# Substitutions in a minibinder designed against a hydrogenase maturation protease

The target was a hydrogenase maturation protease from an Anaerolineae bacterium. Its site comprised two helical segments and their adjoining loops, where hydrophobic side chains lay among acidic and polar ones.

Target sequence: MKKIILIGIGQKLRGDDAIGPEVVQAWEWQHPESAKLVQIELSQLPGLELLGLFGDADIAILVDAVQSGGEAGTVHVTGIDQVISFGAGSGSVHGFGVAETLALGQQVDPDAIPDEVIIIGVEALQMDIGHPISREVQTSIPQAISSIQEIVLQYTT

Starting binder sequence: NEKQQKMIRRFLKKLLKLLDRLEEENEDDEEKKEIIRELKKEARRFLKKQGGKEYDHDDFMDFLERVLKLINMADEEKRRRRR

Predicted complex (target, then binder):
């Protein structure tokens, strides 16, 4: 059986950046039988620490907030090659996100990267400290949960 | 935690090997070789801190950004030469 890790990425106190952990925790609550088949992790910081969470997983599902100019609450499901292609030149002055982490890991230590990495990105509206998840992003939660469940069923049935 | 520290140490050791190869591949570019040597020094410093002392997360992320920039520049140059 394929070993699956599901990682919710983001800081719970920073508005829509909390969507990763929120979706993963809600998925676990709604699908407890599937959750028994999956290693679940919550990570506040994207970075090299993310590579340390993968362990010997065959499949990683990452849930993260994105700001790519799309409509807030839009759910993207992308593979590692697409994320590396889009993110490999877009590093911010203060940020090192999921795309940069995966690109660096692929170049430096490809054996640390699972065979399949699927990124569920949710378009954020705002990430200010002390704000709750925006309504636009909250409405995406059912779709994001369904995306996780579809992937998990694909690899467990 | 110890699993993450072990992975970070493994990563830094493999990074040093990659930087050695990049230095050899850029033997005729003294400016790029100096950048690589400085990055190797920083990688060795982070290896020491993983063995016993805390390091600044922001400093480490800034270091990783510079490494990725160097790797992306090298990949771009290889693609241009193959065309």
């Amino acid at each position: 059986m394929k070993k699956i890790i599901l990682i919710g990425i983001g800081q719970k106190l920073r508005g829509d950046d909390a969507i990763g952990p929120e979706v993963v925790q809600a998925w676990e609550w709604q699908h407890p039988e599937s959750a028994k088949l999956v290693q679940i992790e919550l990570s506040q910081l994207p970075g090299l620490e993310l590579l340390g969470l993968f362990g010997d997983a065959d499949i990683a599902i990452l849930v993260d907030a994105v700001q790519s100019g799309g409509e807030a609450g839009t759910v993207h499901v992308t593979g590692i090659d697409q994320v590396i292609s889009f993110g490999a030149g877009s590093g911010s002055v203060h940020g090192f996100g999921v795309a940069e982490t995966l690109a660096l890991g692929q170049q430096v230590d490809p054996d640390a990267i699972p065979d399949e990495v699927i990124i569920i990105g949710v378009e954020a509206l705002q990430m200010d400290i002390g704000h709750p998840i925006s309504r636009e992003v909250q409405t995406s939660i059912p779709q994001a949960i369904s995306s996780i469940q579809e992937i998990v069923l694909q690899y467990t049935t | 935690n110890e699993k993450q520290q072990k992975m970070i140490r493994r990563f830094l050791k493999k990074l040093l090997k990659l930087l050695d190869r990049l230095e050899e591949e850029n033997e005729d570019d003294e400016e790029k070789k100096e950048i690589i040597r400085e990055l190797k020094k920083e990688a060795r410093r982070f290896l020491k801190k993983q063995g016993g002392k805390e390091y600044d997360h922001d400093d480490f992320m800034d270091f990783l950004e510079r490494v990725l920039k160097l790797i992306n520049m090298a990949d771009e140059e290889k693609r241009r030469r193959r065309r």

The 83-residue binder faced this site with helices 1 and 3. All structures and outcomes were computed, and nothing was measured experimentally. At each step, a script made substitutions in the working design, the best found up to that point, and the variant was compared with that design.

Step 1. F11V+K14Y+E65M replaced binder Phe11, which lay against target Leu48, Leu104 and Val108; Lys14, which formed a salt bridge with target Asp109; and Glu65, which touched target Phe96. The combination was computed to be strongly unfavorable and was discarded. No reliable binding arrangement emerged, possibly because valine could not fill the space of the ring and tyrosine lacked the positive charge.

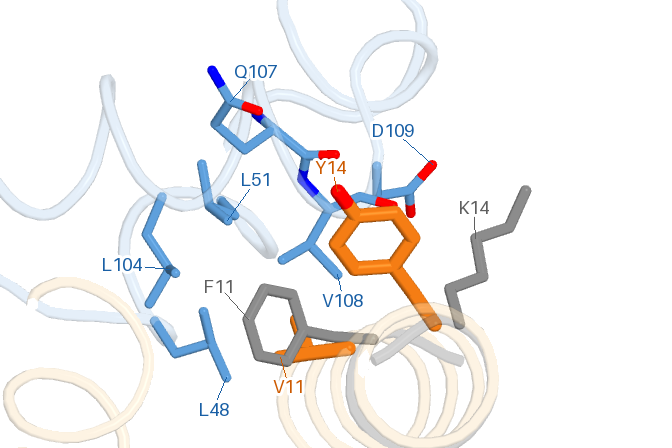
K14Y and F11V near target Leu48, Val108 and Asp109, overlaid on the earlier pose, with old side chains in gray, new ones in orange and target residues in blue. In every panel, a dashed line is a polar contact in that particular model; the description keeps to bonds found in a majority of the models.

Step 2. F11D+L15F+L64E altered binder Phe11 together with Leu15, which touched target Val108, and Leu64, which met target Leu48, Phe96 and Leu104. This variant was computed to be highly unfavorable. It could not be placed on the target with confidence, plausibly reflecting the cost of stripping water from two carboxylates at a hydrophobic surface.

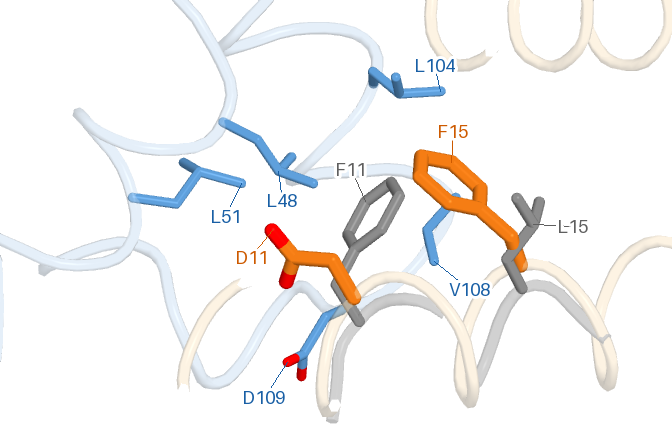
F11D and L15F, overlaid on the earlier pose, near target Leu48, Leu104 and Val108.

Step 3. M7L+R10K+H57R changed binder Met7, which touched target Leu51, Gly52 and Ala112; Arg10, which paired with target Asp109; and His57, which rested on target Leu45. The computed effect was neutral, and the working design stayed as it was. Leu7 met target Glu49 and Gly52, Lys10 preserved the salt bridge, and Arg57 added another with target Glu49. Losses, including the hydrogen bond from binder Asp75 to target Gln107, may have offset that gain.

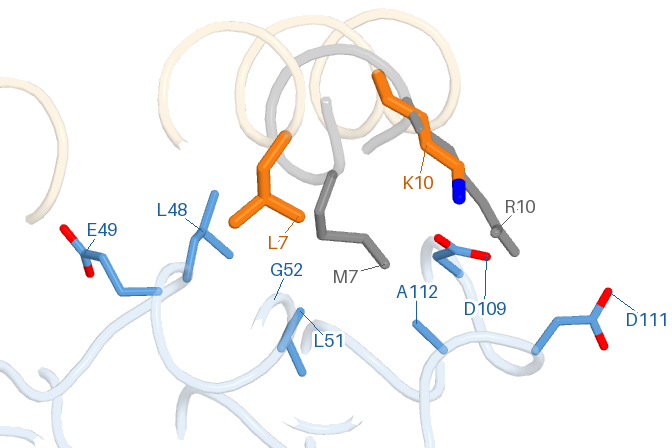
M7L and R10K beside target Glu49, Gly52 and Asp109.

Step 4. F60Y+E65Q+L68G affected binder helix 3, where Phe60 touched target Leu48, Glu65 touched target Phe96, and Leu68 spanned target Phe96, Glu100, Ala103 and Leu104. The set was computed to be unfavorable. Tyr60 and Gln65 kept the same partners, whereas Gly68 only grazed target Leu104. The vacated space and the poor helix propensity of glycine offered a likely explanation, although L68G was not tested alone.

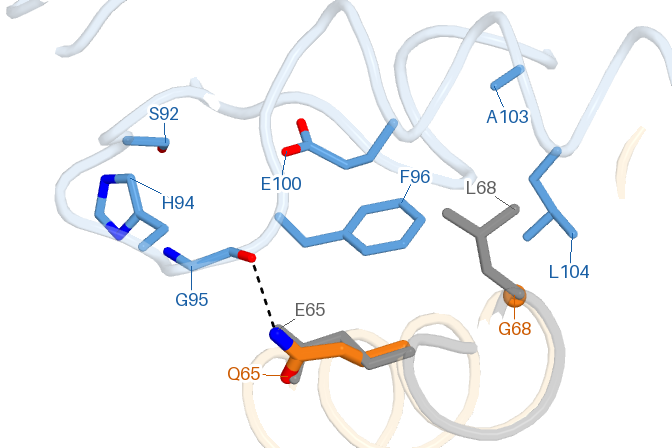
L68G and E65Q facing target Phe96, Glu100, Ala103 and Leu104.

Step 5. M7F+R10W+F11I replaced binder residues whose partners included target Gly52, Asp109 and Leu104, respectively. Together they were computed to be strongly unfavorable. Phe7 reached target Leu48 and Leu51, but Trp10 scarcely met target Asp109 and Ile11 retained only target Val108. Helix 3 also lost contacts, suggesting that the altered shape of helix 1 disturbed the wider fit.

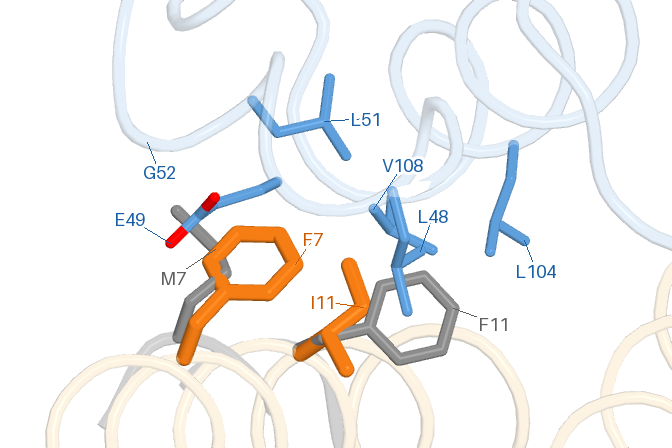
M7F and F11I near target Leu48, Leu51 and Val108, with the old binder overlaid on the new pose.

Step 6. Q4M+M7F+L68I changed binder Gln4, which touched target Glu49, along with Met7 by target Gly52 and Leu68 by target Ala103. The variant was computed to be neutral and was not retained. Met4 extended to target Gly52 and Leu53, and Phe7 added target Leu48, while Ile68 lost target Ala103 and binder Asp75 lost its hydrogen bond. Gains on helix 1 may have balanced losses on helix 3.

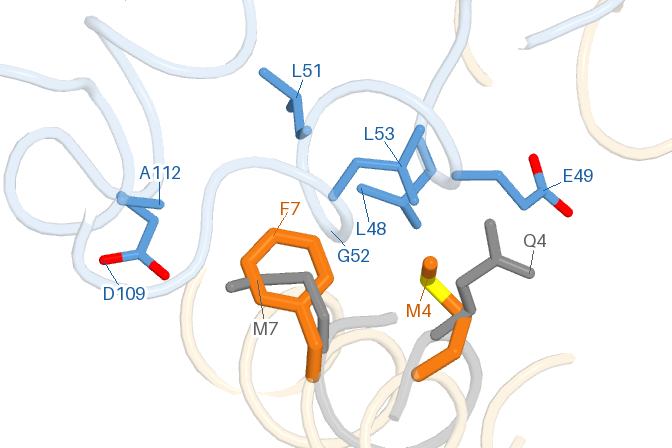
M7F and Q4M beside target Leu48, Glu49, Gly52 and Leu53.

Step 7. F11K+K14E+E65K put a charge in place of the binder ring lying on target Leu48, Leu104 and Val108, and reversed the charges facing target Asp109 and Phe96. The computed result was highly unfavorable, with no dependable model of the complex. Lys11 probably suited the hydrophobic patch poorly, and Glu14 would be expected to repel target Asp109.

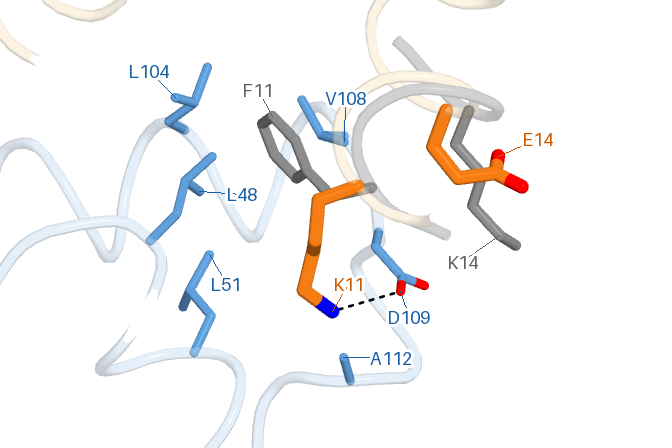
F11K and K14E with target Leu48, Val108 and Asp109.

Step 8. Q4N+F11Y+E65H altered binder Gln4 at target Glu49, Phe11 at the hydrophobic patch and Glu65 at target Phe96. It was computed to be strongly unfavorable. Asn4 nevertheless formed a hydrogen bond to target Glu49, and His65 formed one to the backbone of target Gly95, while Tyr11 exchanged target Leu104 for Leu51. The contacts did not explain so large a penalty, though burying the tyrosine hydroxyl may have contributed.

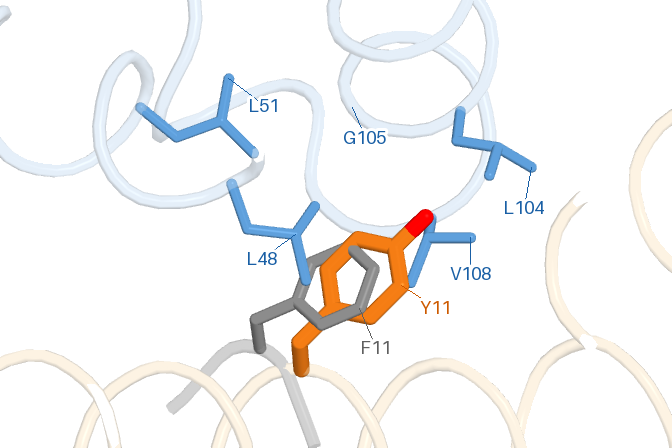
F11Y among target Leu48, Leu51, Leu104 and Val108.

Step 9. M7T+F11M+F60V shortened binder Met7, near target Gly52, and removed two binder rings that touched target Leu48. The changes were computed to be unfavorable. Thr7 kept only target Gly52, Met11 shifted to target Leu51 and Asp109, and Val60 still reached target Leu48. The smaller side chains probably covered the hydrophobic surface less completely.

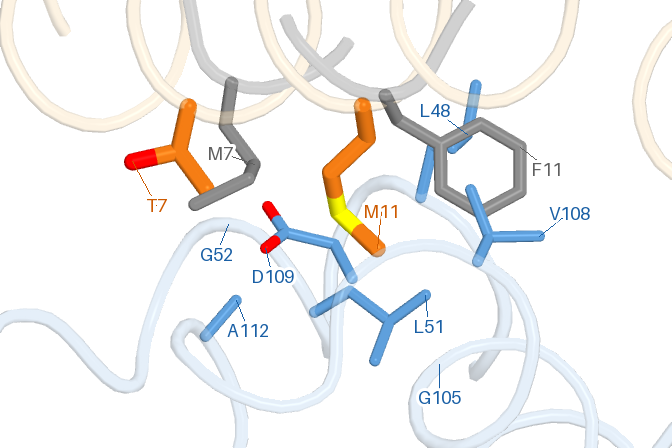
F11M and M7T near target Leu48, Leu51, Gly52 and Asp109.

Step 10. Q4M+H57R+M61D replaced binder Gln4 at target Glu49, His57 at target Leu45, and Met61 at target Gly47 and Phe96. This combination was computed to be favorable and became the working design. Met4 lay along target Glu49 and Gly52, Arg57 kept target Leu45 and formed a salt bridge with Glu49, and Asp61 still touched target Phe96. Added packing and charge pairing may have helped. However, Q4M and H57R had each appeared in a neutral set and M61D was never isolated, so no single substitution could be credited.

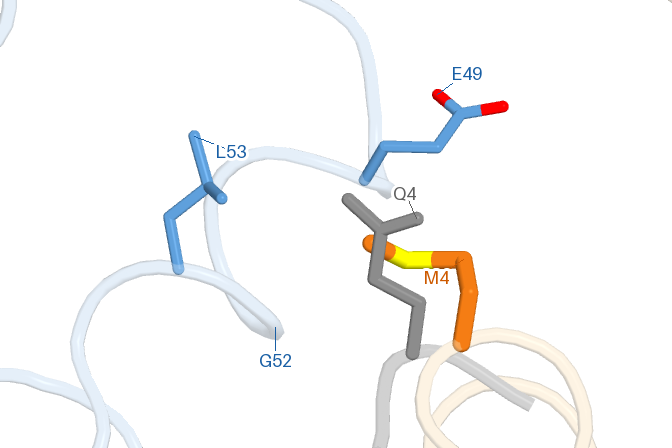
Q4M beside target Glu49, Gly52 and Leu53.

Step 11. Q5K+K6R+G51K changed residues in binder helices 1 and 2 that had no persistent contact with the target. The set was computed to be neutral and was left out. The new side chains also stayed clear of the target, so the added positive charge was probably too distant from the acidic residues of the site to matter.

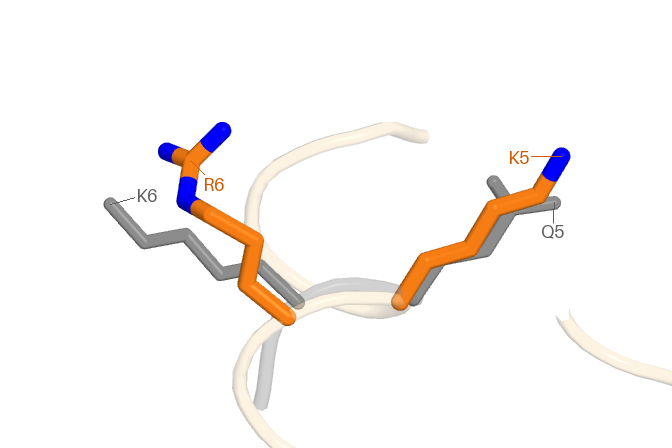
Q5K and K6R on the binder, with no target residue close enough to be drawn.

Step 12. M7L+R10K+E65M altered binder Met7, now touching target Leu48, Glu49, Leu51 and Gly52, as well as Arg10 at target Asp109 and Glu65 at target Phe96. The computed outcome was essentially unchanged, and the variant was not kept. Met65 added target Glu100, but Leu7 retained only target Leu48 and Gly52, and Lys10 made no salt bridge. These effects may have cancelled.

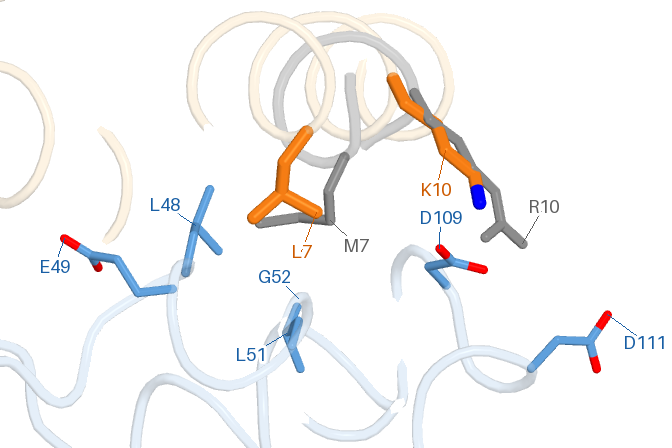
M7L and R10K near target Leu48, Gly52 and Asp109.

Step 13. R10Y+F11L+K14R replaced both binder residues paired with target Asp109, and Phe11, which now covered target Leu48, Leu51, Leu104 and Val108. A strongly unfavorable effect was computed. Leu11 reached only target Leu48 and Leu51. Hydrogen bonds from Tyr10 to target Asp109 and from Arg14 to the backbone of target Val108 apparently could not compensate for losing the ring and both salt bridges.

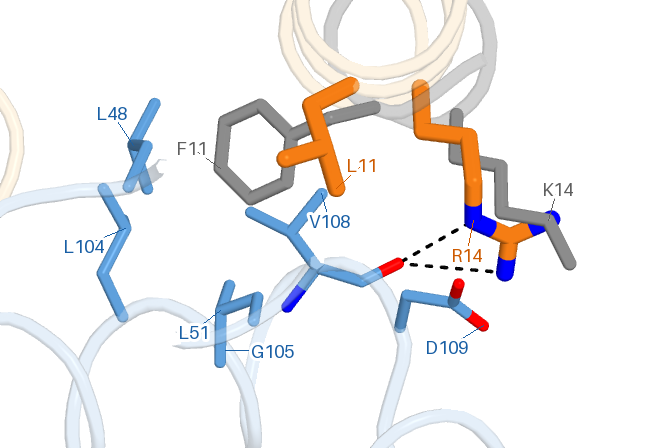
F11L and K14R facing target Leu48, Leu51, Val108 and Asp109.

Step 14. I8Y+F11M+L18F changed binder Ile8, by then without a lasting target contact, Phe11 at the hydrophobic patch, and Leu18 at target Val108. The variant was computed to be unfavorable. Tyr8 touched target Leu48 and hydrogen-bonded to Glu49, and Phe18 added target Gln107. However, Met11 kept only target Leu48 and binder Lys14 lost its salt bridge, suggesting that flanking rings could not stand in for the central one.

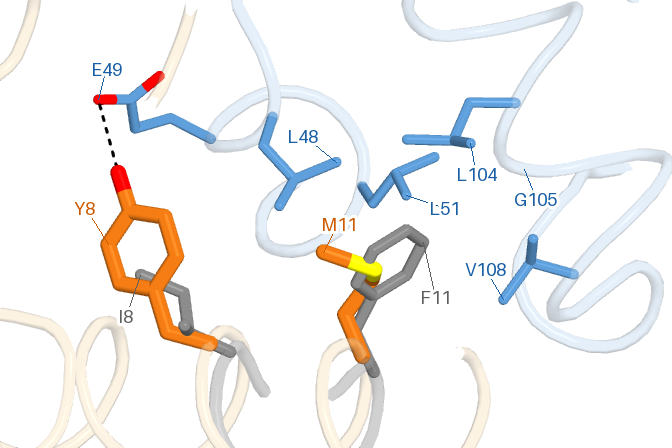
F11M and I8Y near target Leu48, Glu49 and Leu104.

Step 15. M7N+R57Y+I71N replaced binder Met7 on the target helix bearing Gly52, Arg57 at target Leu45 and Glu49, and Ile71 at target Gln107. These substitutions were computed to be highly unfavorable. The binder shifted on the target, with Asn7 hydrogen-bonding to the backbone of target Gly52 and Asn71 to target Gln107. Tyr57 touched target Glu49 but could not pair with its charge. The new polar contacts probably did not repay the lost salt bridge and hydrophobic packing.

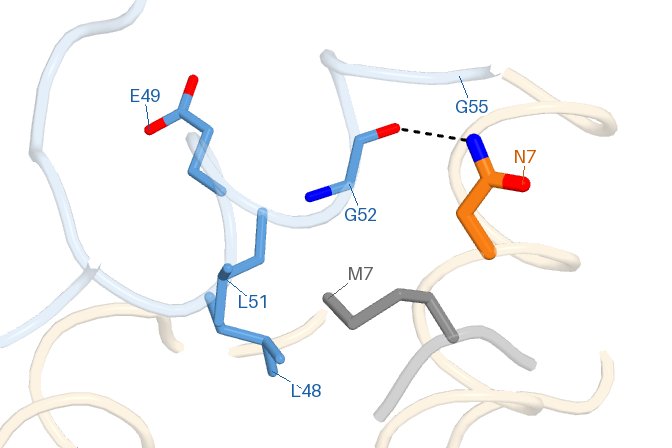
M7N beside target Leu48, Glu49, Leu51 and Gly52.

Step 16. K14F+L18F+V67H altered binder Lys14, paired with target Asp109; Leu18, against target Val108; and Val67, in marginal contact with target Leu104. The set was computed to be strongly unfavorable, and the position of the binder was left uncertain. Loss of a salt bridge and crowding by larger side chains were possible causes.

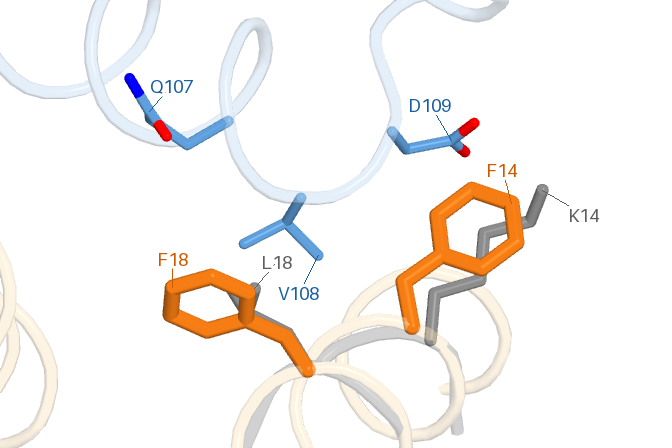
K14F and L18F, overlaid on the earlier pose, near target Gln107, Val108 and Asp109.

Step 17. E65M+V67A+D75N changed binder Glu65, which rested on target Phe96, and Val67 and Asp75, which only brushed target Leu104 and Gln107, respectively. The result was computed to be favorable, and all three were carried forward. Met65 lay against target Phe96 and Glu100, Ala67 made no regular contact, and Asn75 hydrogen-bonded to target Gln107. Removing two negative charges near an acidic site may also have helped. Because E65M had been part of a neutral set in step 12, the gain could not simply be assigned to it.

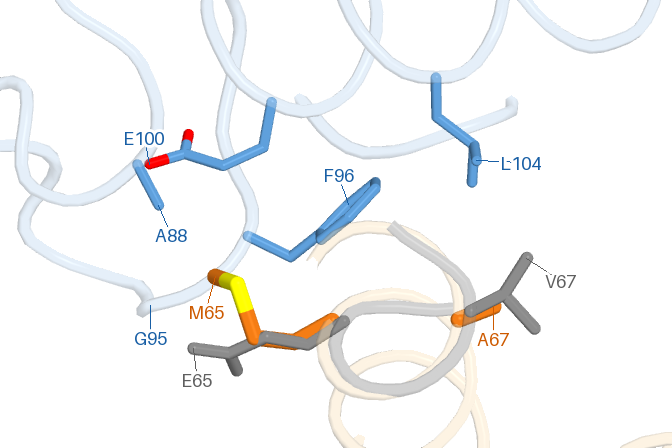
E65M and V67A near target Phe96, Glu100 and Leu104.

Step 18. R10K+L15M+I35T replaced binder Arg10 at target Asp109, Leu15 at target Val108, and Ile35, which lay outside the interface. The computed effect was neutral, leaving the working design in place. Met15 added target Leu104, perhaps offsetting the salt bridge that Lys10 failed to keep, while Thr35 remained clear of the target.

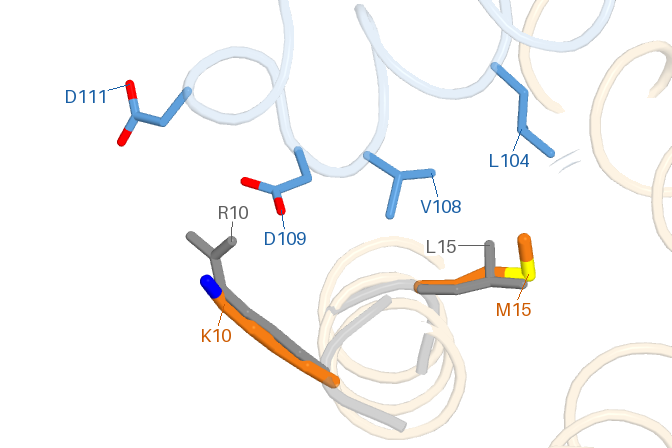
L15M and R10K beside target Leu104, Val108 and Asp109.

Step 19. R10K+R45Y+R83Q changed binder Arg10, paired with target Asp109, and two binder arginines outside the interface. The variant was computed to be neither favorable nor unfavorable and was not adopted. Lys10 hardly reached target Asp109, and Tyr45 and Gln83 found no stable partner on the target. The salt bridge at position 10 thus appeared dispensable while binder Lys14 remained.

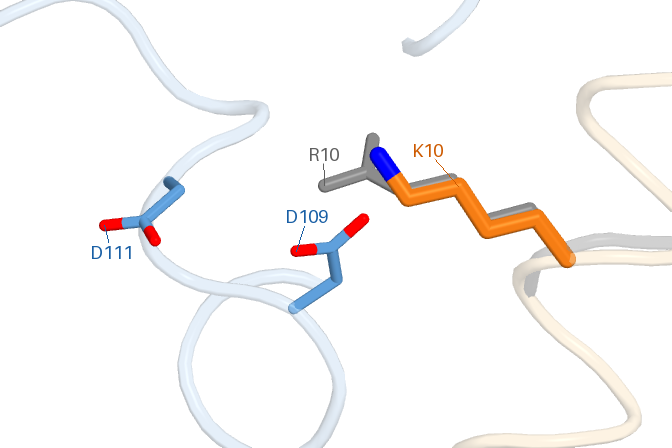
R10K near target Asp109 and Asp111.

The best design overall came from step 17 and carried Q4M+H57R+M61D+E65M+V67A+D75N. It was computed to be far more favorable than the starting design, and its interface was predicted with confidence.

Final binder sequence: NEKMQKMIRRFLKKLLKLLDRLEEENEDDEEKKEIIRELKKEARRFLKKQGGKEYDRDDFDDFLMRALKLINMANEEKRRRRR

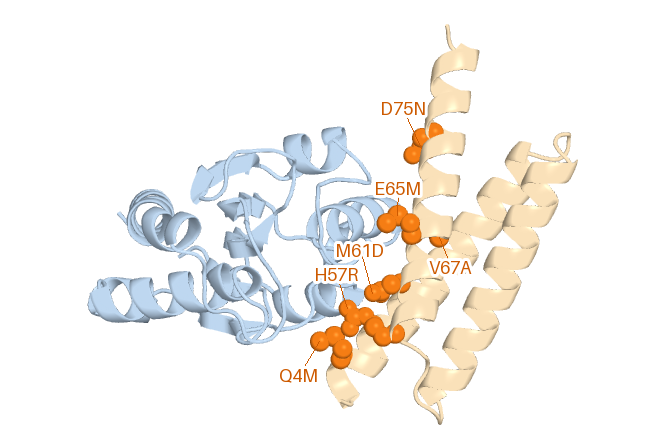
The final complex, with the target in pale blue, the binder in pale orange and side chains that differ from the start as orange spheres.

The predictions favored a hydrophobic center, with binder Phe11 spanning target Leu48, Leu51, Leu104 and Val108. Every variant that replaced this phenylalanine was computed to be unfavorable, less severely with methionine, although each also carried other substitutions. Binder Leu15, Leu18, Phe60, Leu64 and Leu68 completed the nonpolar face. Leucine or phenylalanine in place of Met7, methionine at position 15 and isoleucine at position 68 all appeared in neutral sets.

Around that center, the predictions favored binder Lys14 and Arg57 opposite target Asp109 and Glu49, with either arginine or lysine at position 10. The favorable sets also placed Met4 against target Glu49 and Gly52, Asp61 and Met65 against target Phe96, and Asn75 alongside binder Ile71 at target Gln107. The features to avoid, judged from the unfavorable sets, were charges in the hydrophobic center, small polar residues at position 7, glycine at position 68, and hydrogen bonds gained at the expense of hydrophobic packing or salt bridges.